Client: How does a small protein grip a surface where oily helical patches lie among charged side chains? My target is a LuxR C-terminal-related transcriptional regulator from an uncultured Acetatifactor species, possibly just one domain, and my design is a 63-residue minibinder.

Target: MADIKVMLADGHALVRAGVRRLLEEDEEIEVSEEARDGMECLDRMCAFAGGNEGFRILLLEIGLGMTDGLQVLKKAKETLPGMKVMFLTGREDSECLARAMEMGADGYLSKDCDISELKTAIRTILYGKTYIQTRLKPLLRRREAESFGGDGSCRRRWESLTAREREVLAQVAEGMLNKEIAFSLNISEQTVKNHLSSIFRKLDVTDRTQAAILAIRESE

Starting binder: SERERIRRALKKRIAKYERILQAYLDGDENPFADDPKGNGPKTPKEALKRLIFNLMLLDVAEQ

Consultant: It has to cover the nonpolar patches while leaving the charges either paired or in water. All structures and binding effects here are computed rather than measured, so they may be mistaken. Each mutant is compared with the baseline, meaning the best design so far.

Client: Binder L48, in helix 2, rests against target V15, G18 and V19. What's the likely effect of L48I?

Consultant: Likely a large loss in binding. The mutant has no reliable predicted placement, so there are no new contacts to read. Isoleucine branches closer to the backbone than leucine, which may spoil a close fit against the target helix. L48 stays.

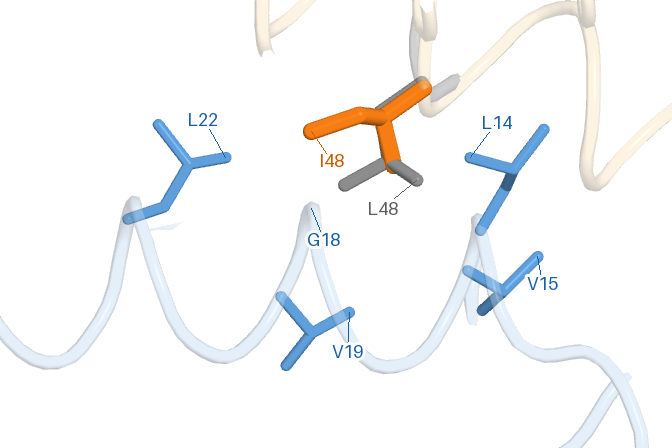
L48I beside target L14, V15, G18, V19 and L22, with the old side chain gray, the new one orange and target residues blue. Throughout, dashed lines are the polar contacts of just the one model drawn; the text goes by what most predictions agree on, which may be fewer bonds.

Client: Binder loop residue N39 touches target M176 and hydrogen-bonds to S184. Does binding get worse or better with N39D?

Consultant: Better, most likely, so N39D enters the baseline. D39 lies against target E180, a like-charge pairing that doesn't explain the gain. The binder also shifts: its E2 trades target R217 for S219, and its R3 reaches the backbone of target I216. The benefit may come from this new seating.

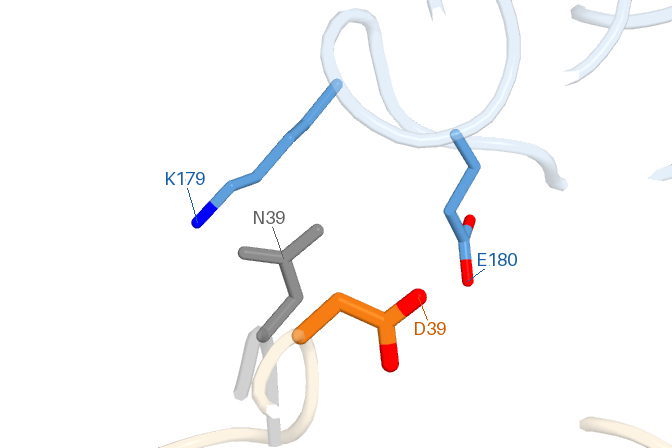
N39D near target K179 and E180, with the old binder overlaid on the new pose.

Client: Binder P44, early in helix 2, has no consistent target contact. Does P44L impair binding?

Consultant: Yes, predicted binding is badly impaired, and no dependable bound arrangement emerges. Contacts don't explain this. Proline restricts the backbone and often suits a helix's first turn, so it may help position helix 2. P44 stays.

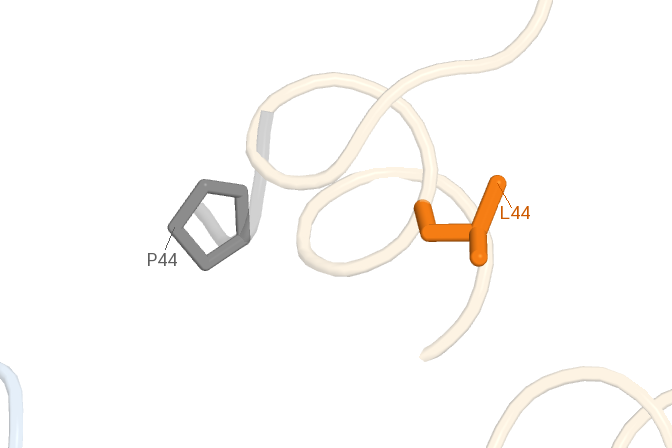
P44L, with the mutant overlaid on the earlier pose and no target residue near enough to draw.

Client: Binder K49, in helix 2, forms a salt bridge with target D114. Indicate whether K49S raises, lowers or preserves binding.

Consultant: It is predicted to lower it sharply. Serine touches target L177, but the bridge disappears and the binder moves. A short, neutral side chain presumably cannot replace lysine's reach and charge, so the baseline keeps K49.

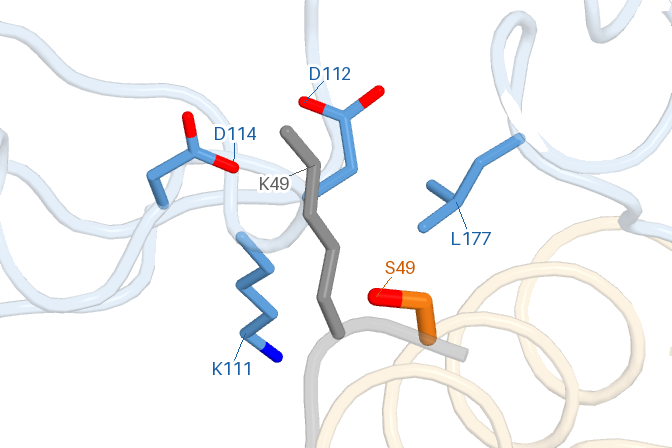
K49S with target K111, D112, D114 and L177.

Client: Binder L21, in helix 1, leans on target L14. Should L21V go into the affinity-maturation round?

Consultant: No; it is expected to undermine binding. Valine only grazes target L14, and binder R3 loses its hold on target I216, though a few contacts form elsewhere. Leucine's extra length probably covers this nonpolar spot better.

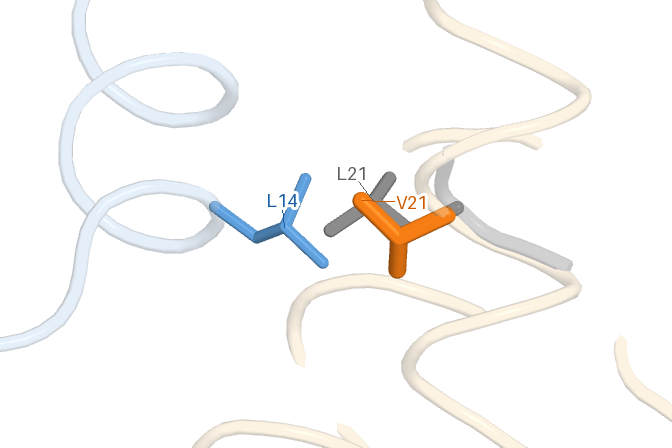
L21V beside target L14, with the old binder overlaid on the new pose.

Client: Binder R50, in helix 2, lies against target L177. What's the likely effect of R50Y?

Consultant: Likely no real change. Tyrosine meets the same leucine, suggesting that either an aromatic ring or arginine's hydrocarbon stem can supply this contact. The baseline keeps R50.

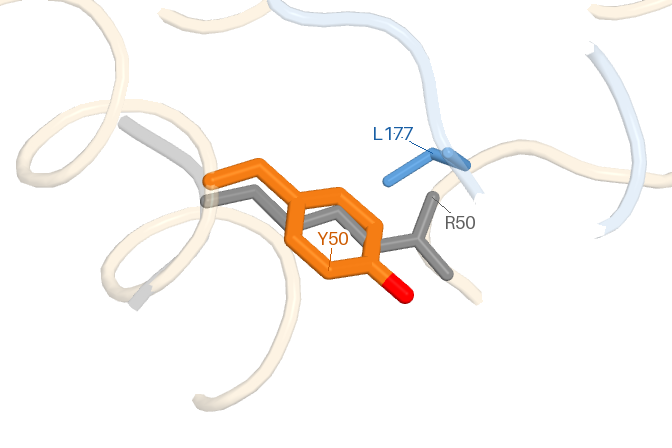
R50Y beside target L177.

Client: Binder R3, in helix 1, touches target I216 and hydrogen-bonds to its backbone, as well as to the backbone and side chain of target S219. Is binding worse or better with R3Q?

Consultant: Much worse, most likely. Glutamine finds no lasting partner, the pose changes, and binder R5 loses its salt bridge to target E174. Arginine's length and multiple hydrogen-bond donors may secure this end of the helix. R3 stays.

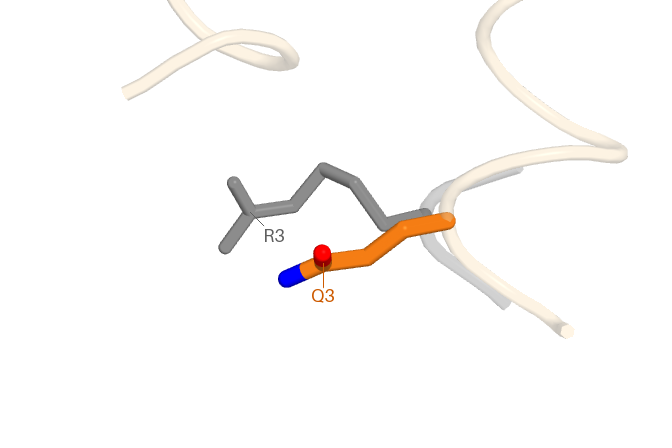
R3Q, with the old binder overlaid on the new pose and no target residue in range.

Client: Binder D39 sits against target E180, acid beside acid. Does D39Y impair binding?

Consultant: Yes, severely, according to the prediction. Tyrosine makes no persistent contact, the binder shifts, and its R3 lets go of target I216. Removing a like-charge pair is no guarantee of improvement: aspartate may support a loop shape that a bulky ring disrupts. D39 stays.

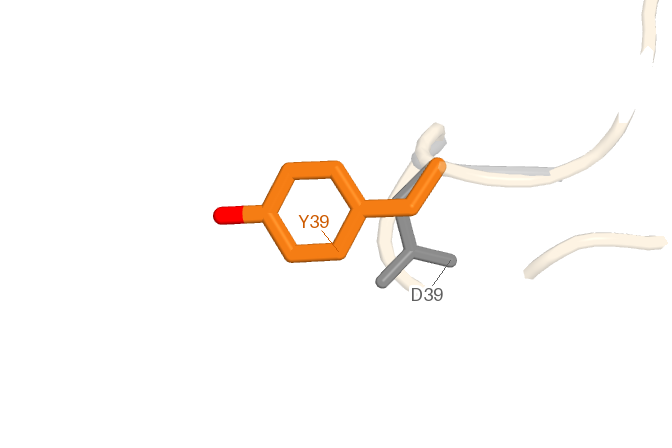
D39Y, with the old binder overlaid on the new pose and no target residue nearby.

Client: Back at binder R3, with its hydrogen bonds to target I216 and S219, does R3H raise, lower or preserve binding?

Consultant: It lowers predicted binding greatly and is left out. Like glutamine, histidine fails to engage the target, and the binder repositions. Both results suggest that polarity without arginine's reach and charge is insufficient here.

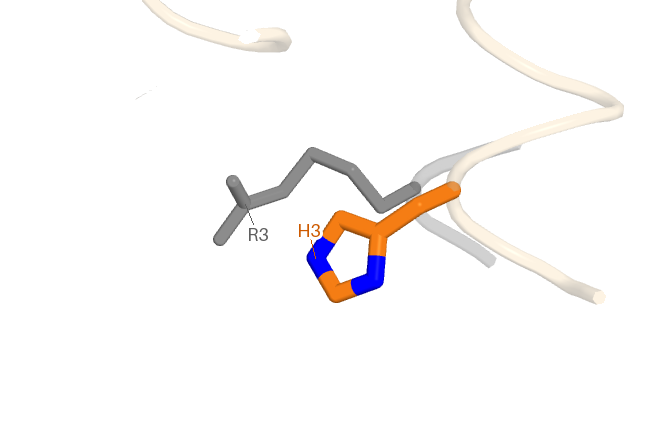
R3H, with the old binder overlaid on the new pose and no target residue close enough to show.

Client: Binder I6, in helix 1, contacts target A173 and I216. Should I6Y go into the maturation round?

Consultant: Yes; it is predicted to boost binding, and it joins N39D in the baseline. Tyrosine keeps both contacts and adds target A170, E174 and S219. Its broad ring and polar tip probably suit this partly oily, partly polar surface.

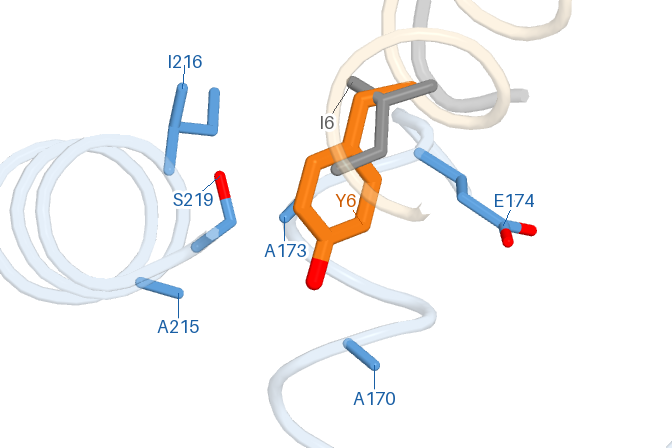
I6Y among target A170, A173, E174, A215, I216 and S219.

Client: Binder Y6 now spans that patch, from target A170 across to S219. What's the likely effect of Y6R?

Consultant: Likely little difference. Arginine retains contact with target A173, E174 and I216 and hydrogen-bonds to S219, while binder R3 exchanges target I216 for a salt bridge with E220. A large side chain with a polar end may matter more than aromaticity. Y6 stays.

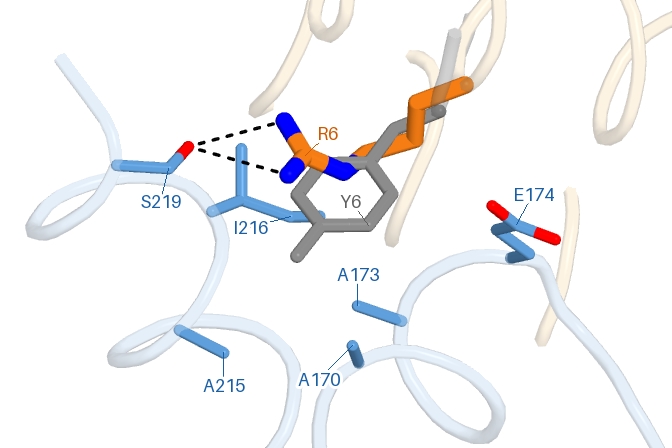
Y6R among target A170, A173, E174, A215, I216 and S219.

Client: Binder R13, in helix 1, lies along target G175 and M176 and forms a salt bridge with E180. Does binding get worse or better with R13K?

Consultant: Most likely neither. Lysine gives up target M176 but keeps G175 and the bridge, so a long, positive side chain appears sufficient. The baseline retains R13.

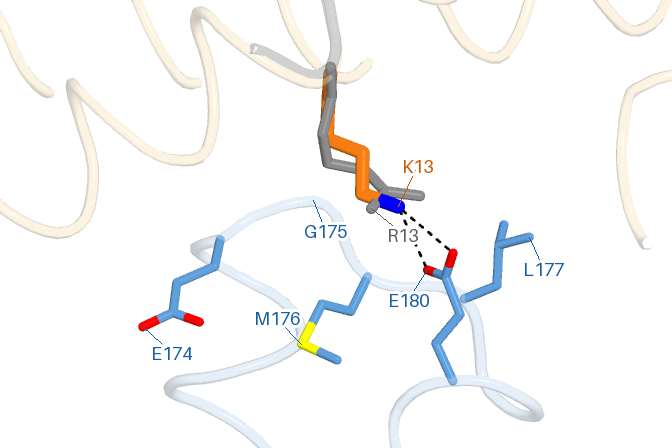
R13K with target E174, G175, M176, L177 and E180.

Client: Binder L25, in helix 1, nestles against target A17 and R21. Does L25K impair binding?

Consultant: Yes, modelled binding is heavily impaired. Lysine holds no stable contact, and as the pose moves, binder E18, L21 and L48 lose contacts with target H12, L14 and V19, respectively. Replacing nonpolar surface with a positive charge near target R21 plausibly unsettles the whole patch. L25 stays.

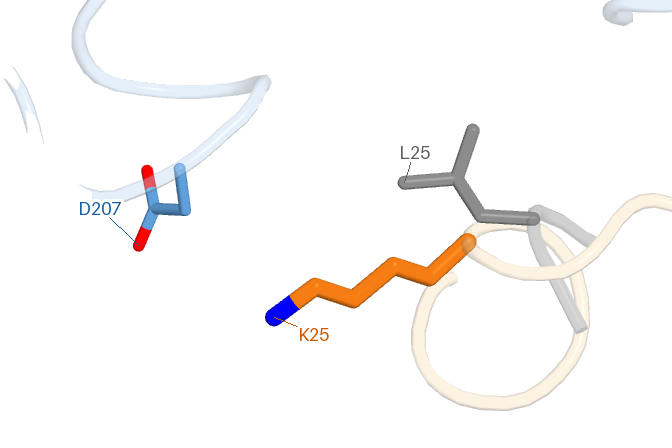
L25K with target D207, the old binder overlaid on the new pose.

Client: Binder K45, early in helix 2, touches target L22 and I115. Indicate whether K45E raises, lowers or preserves binding.

Consultant: It raises predicted binding and is carried into the baseline. Glutamate keeps both contacts and adds a hydrogen bond to the backbone of target I115, despite the negative D114 next door. That bond may help, as may the general preference for acidic residues near a helix's amino end.

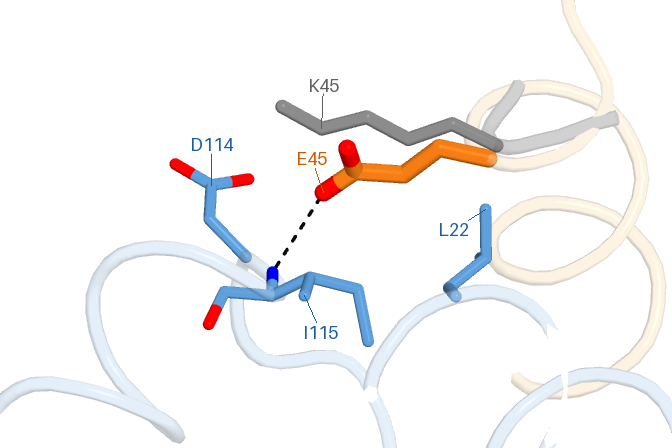
K45E with target L22, D114 and I115.

Client: Binder L57, in helix 2, sits against target A173, A212 and I216. Should L57M go into the maturation round?

Consultant: Optional; computed binding seems unaffected. Methionine swaps target A173 for I213 and keeps the other two, while some contacts in binder helix 1 rearrange. This patch apparently accepts either nonpolar chain. The baseline keeps L57.

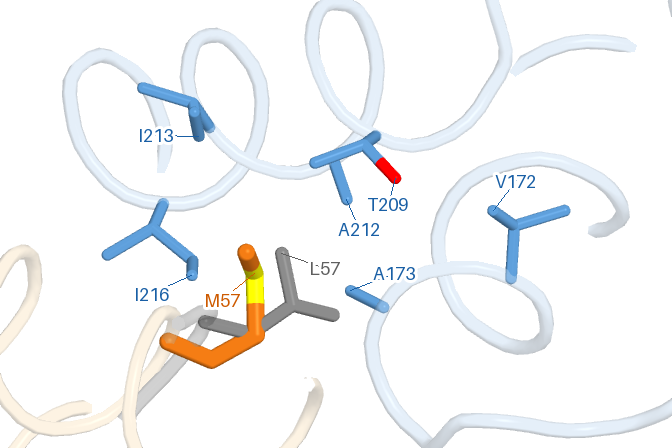
L57M among target V172, A173, T209, A212, I213 and I216.

Client: Binder E45 contacts target L22 and I115, bonding to the latter's backbone near D114. What's the likely effect of E45Y?

Consultant: Likely a loss in binding, so E45 stays. Tyrosine keeps both contacts and a backbone hydrogen bond, so such a bond alone cannot explain glutamate's advantage. Other contacts reshuffle, with binder P44 leaving target L22. Glutamate may suit this helix start better than either a bulky ring or a positive lysine.

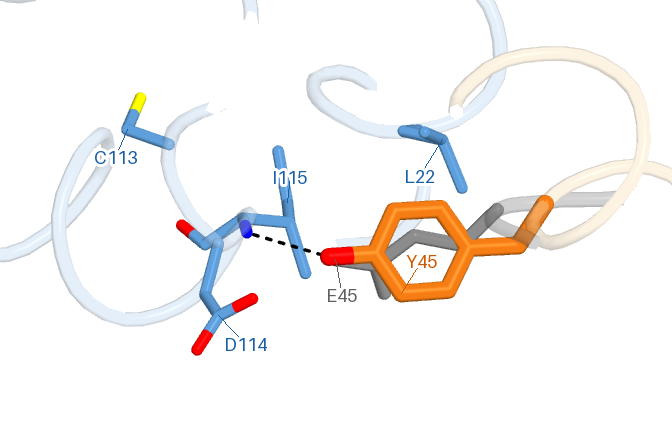
E45Y with target L22, C113, D114 and I115.

Client: Which design comes out best overall?

Consultant: The one carrying I6Y, N39D and K45E. It is predicted to bind far better than the starting design, and its interface is modelled with confidence.

Final binder: SERERYRRALKKRIAKYERILQAYLDGDENPFADDPKGDGPKTPEEALKRLIFNLMLLDVAEQ

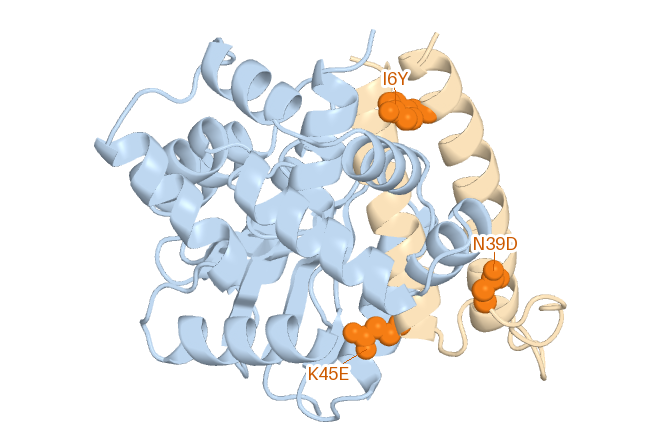
The final complex, with the target pale blue, the binder pale orange and the side chains from I6Y, N39D and K45E as orange spheres.

Client: What does this target want from a binder?

Consultant: The predictions favor well-fitted nonpolar side chains against the target helix spanning L14 to L22, particularly leucines at binder positions 21, 25 and 48. Around target I216, they favor binder arginine at 3, a large, polar-tipped tyrosine or arginine at 6, and leucine or methionine at 57.

They also favor positive side chains that reach the target's acids: binder K49 for D114, and arginine or lysine at binder position 13 for E180. Binder position 50 accepts arginine or tyrosine. Yet binder D39 and E45 are preferred despite acidic neighbors, so charge pairing alone is a poor guide.

On the binder, the predictions argue against shortening R3, L21 or K49, moving the branch point at 48, putting a positive charge at 25, or placing tyrosine at 39 or 45. They also favor keeping P44, whose value may lie in shaping the binder itself.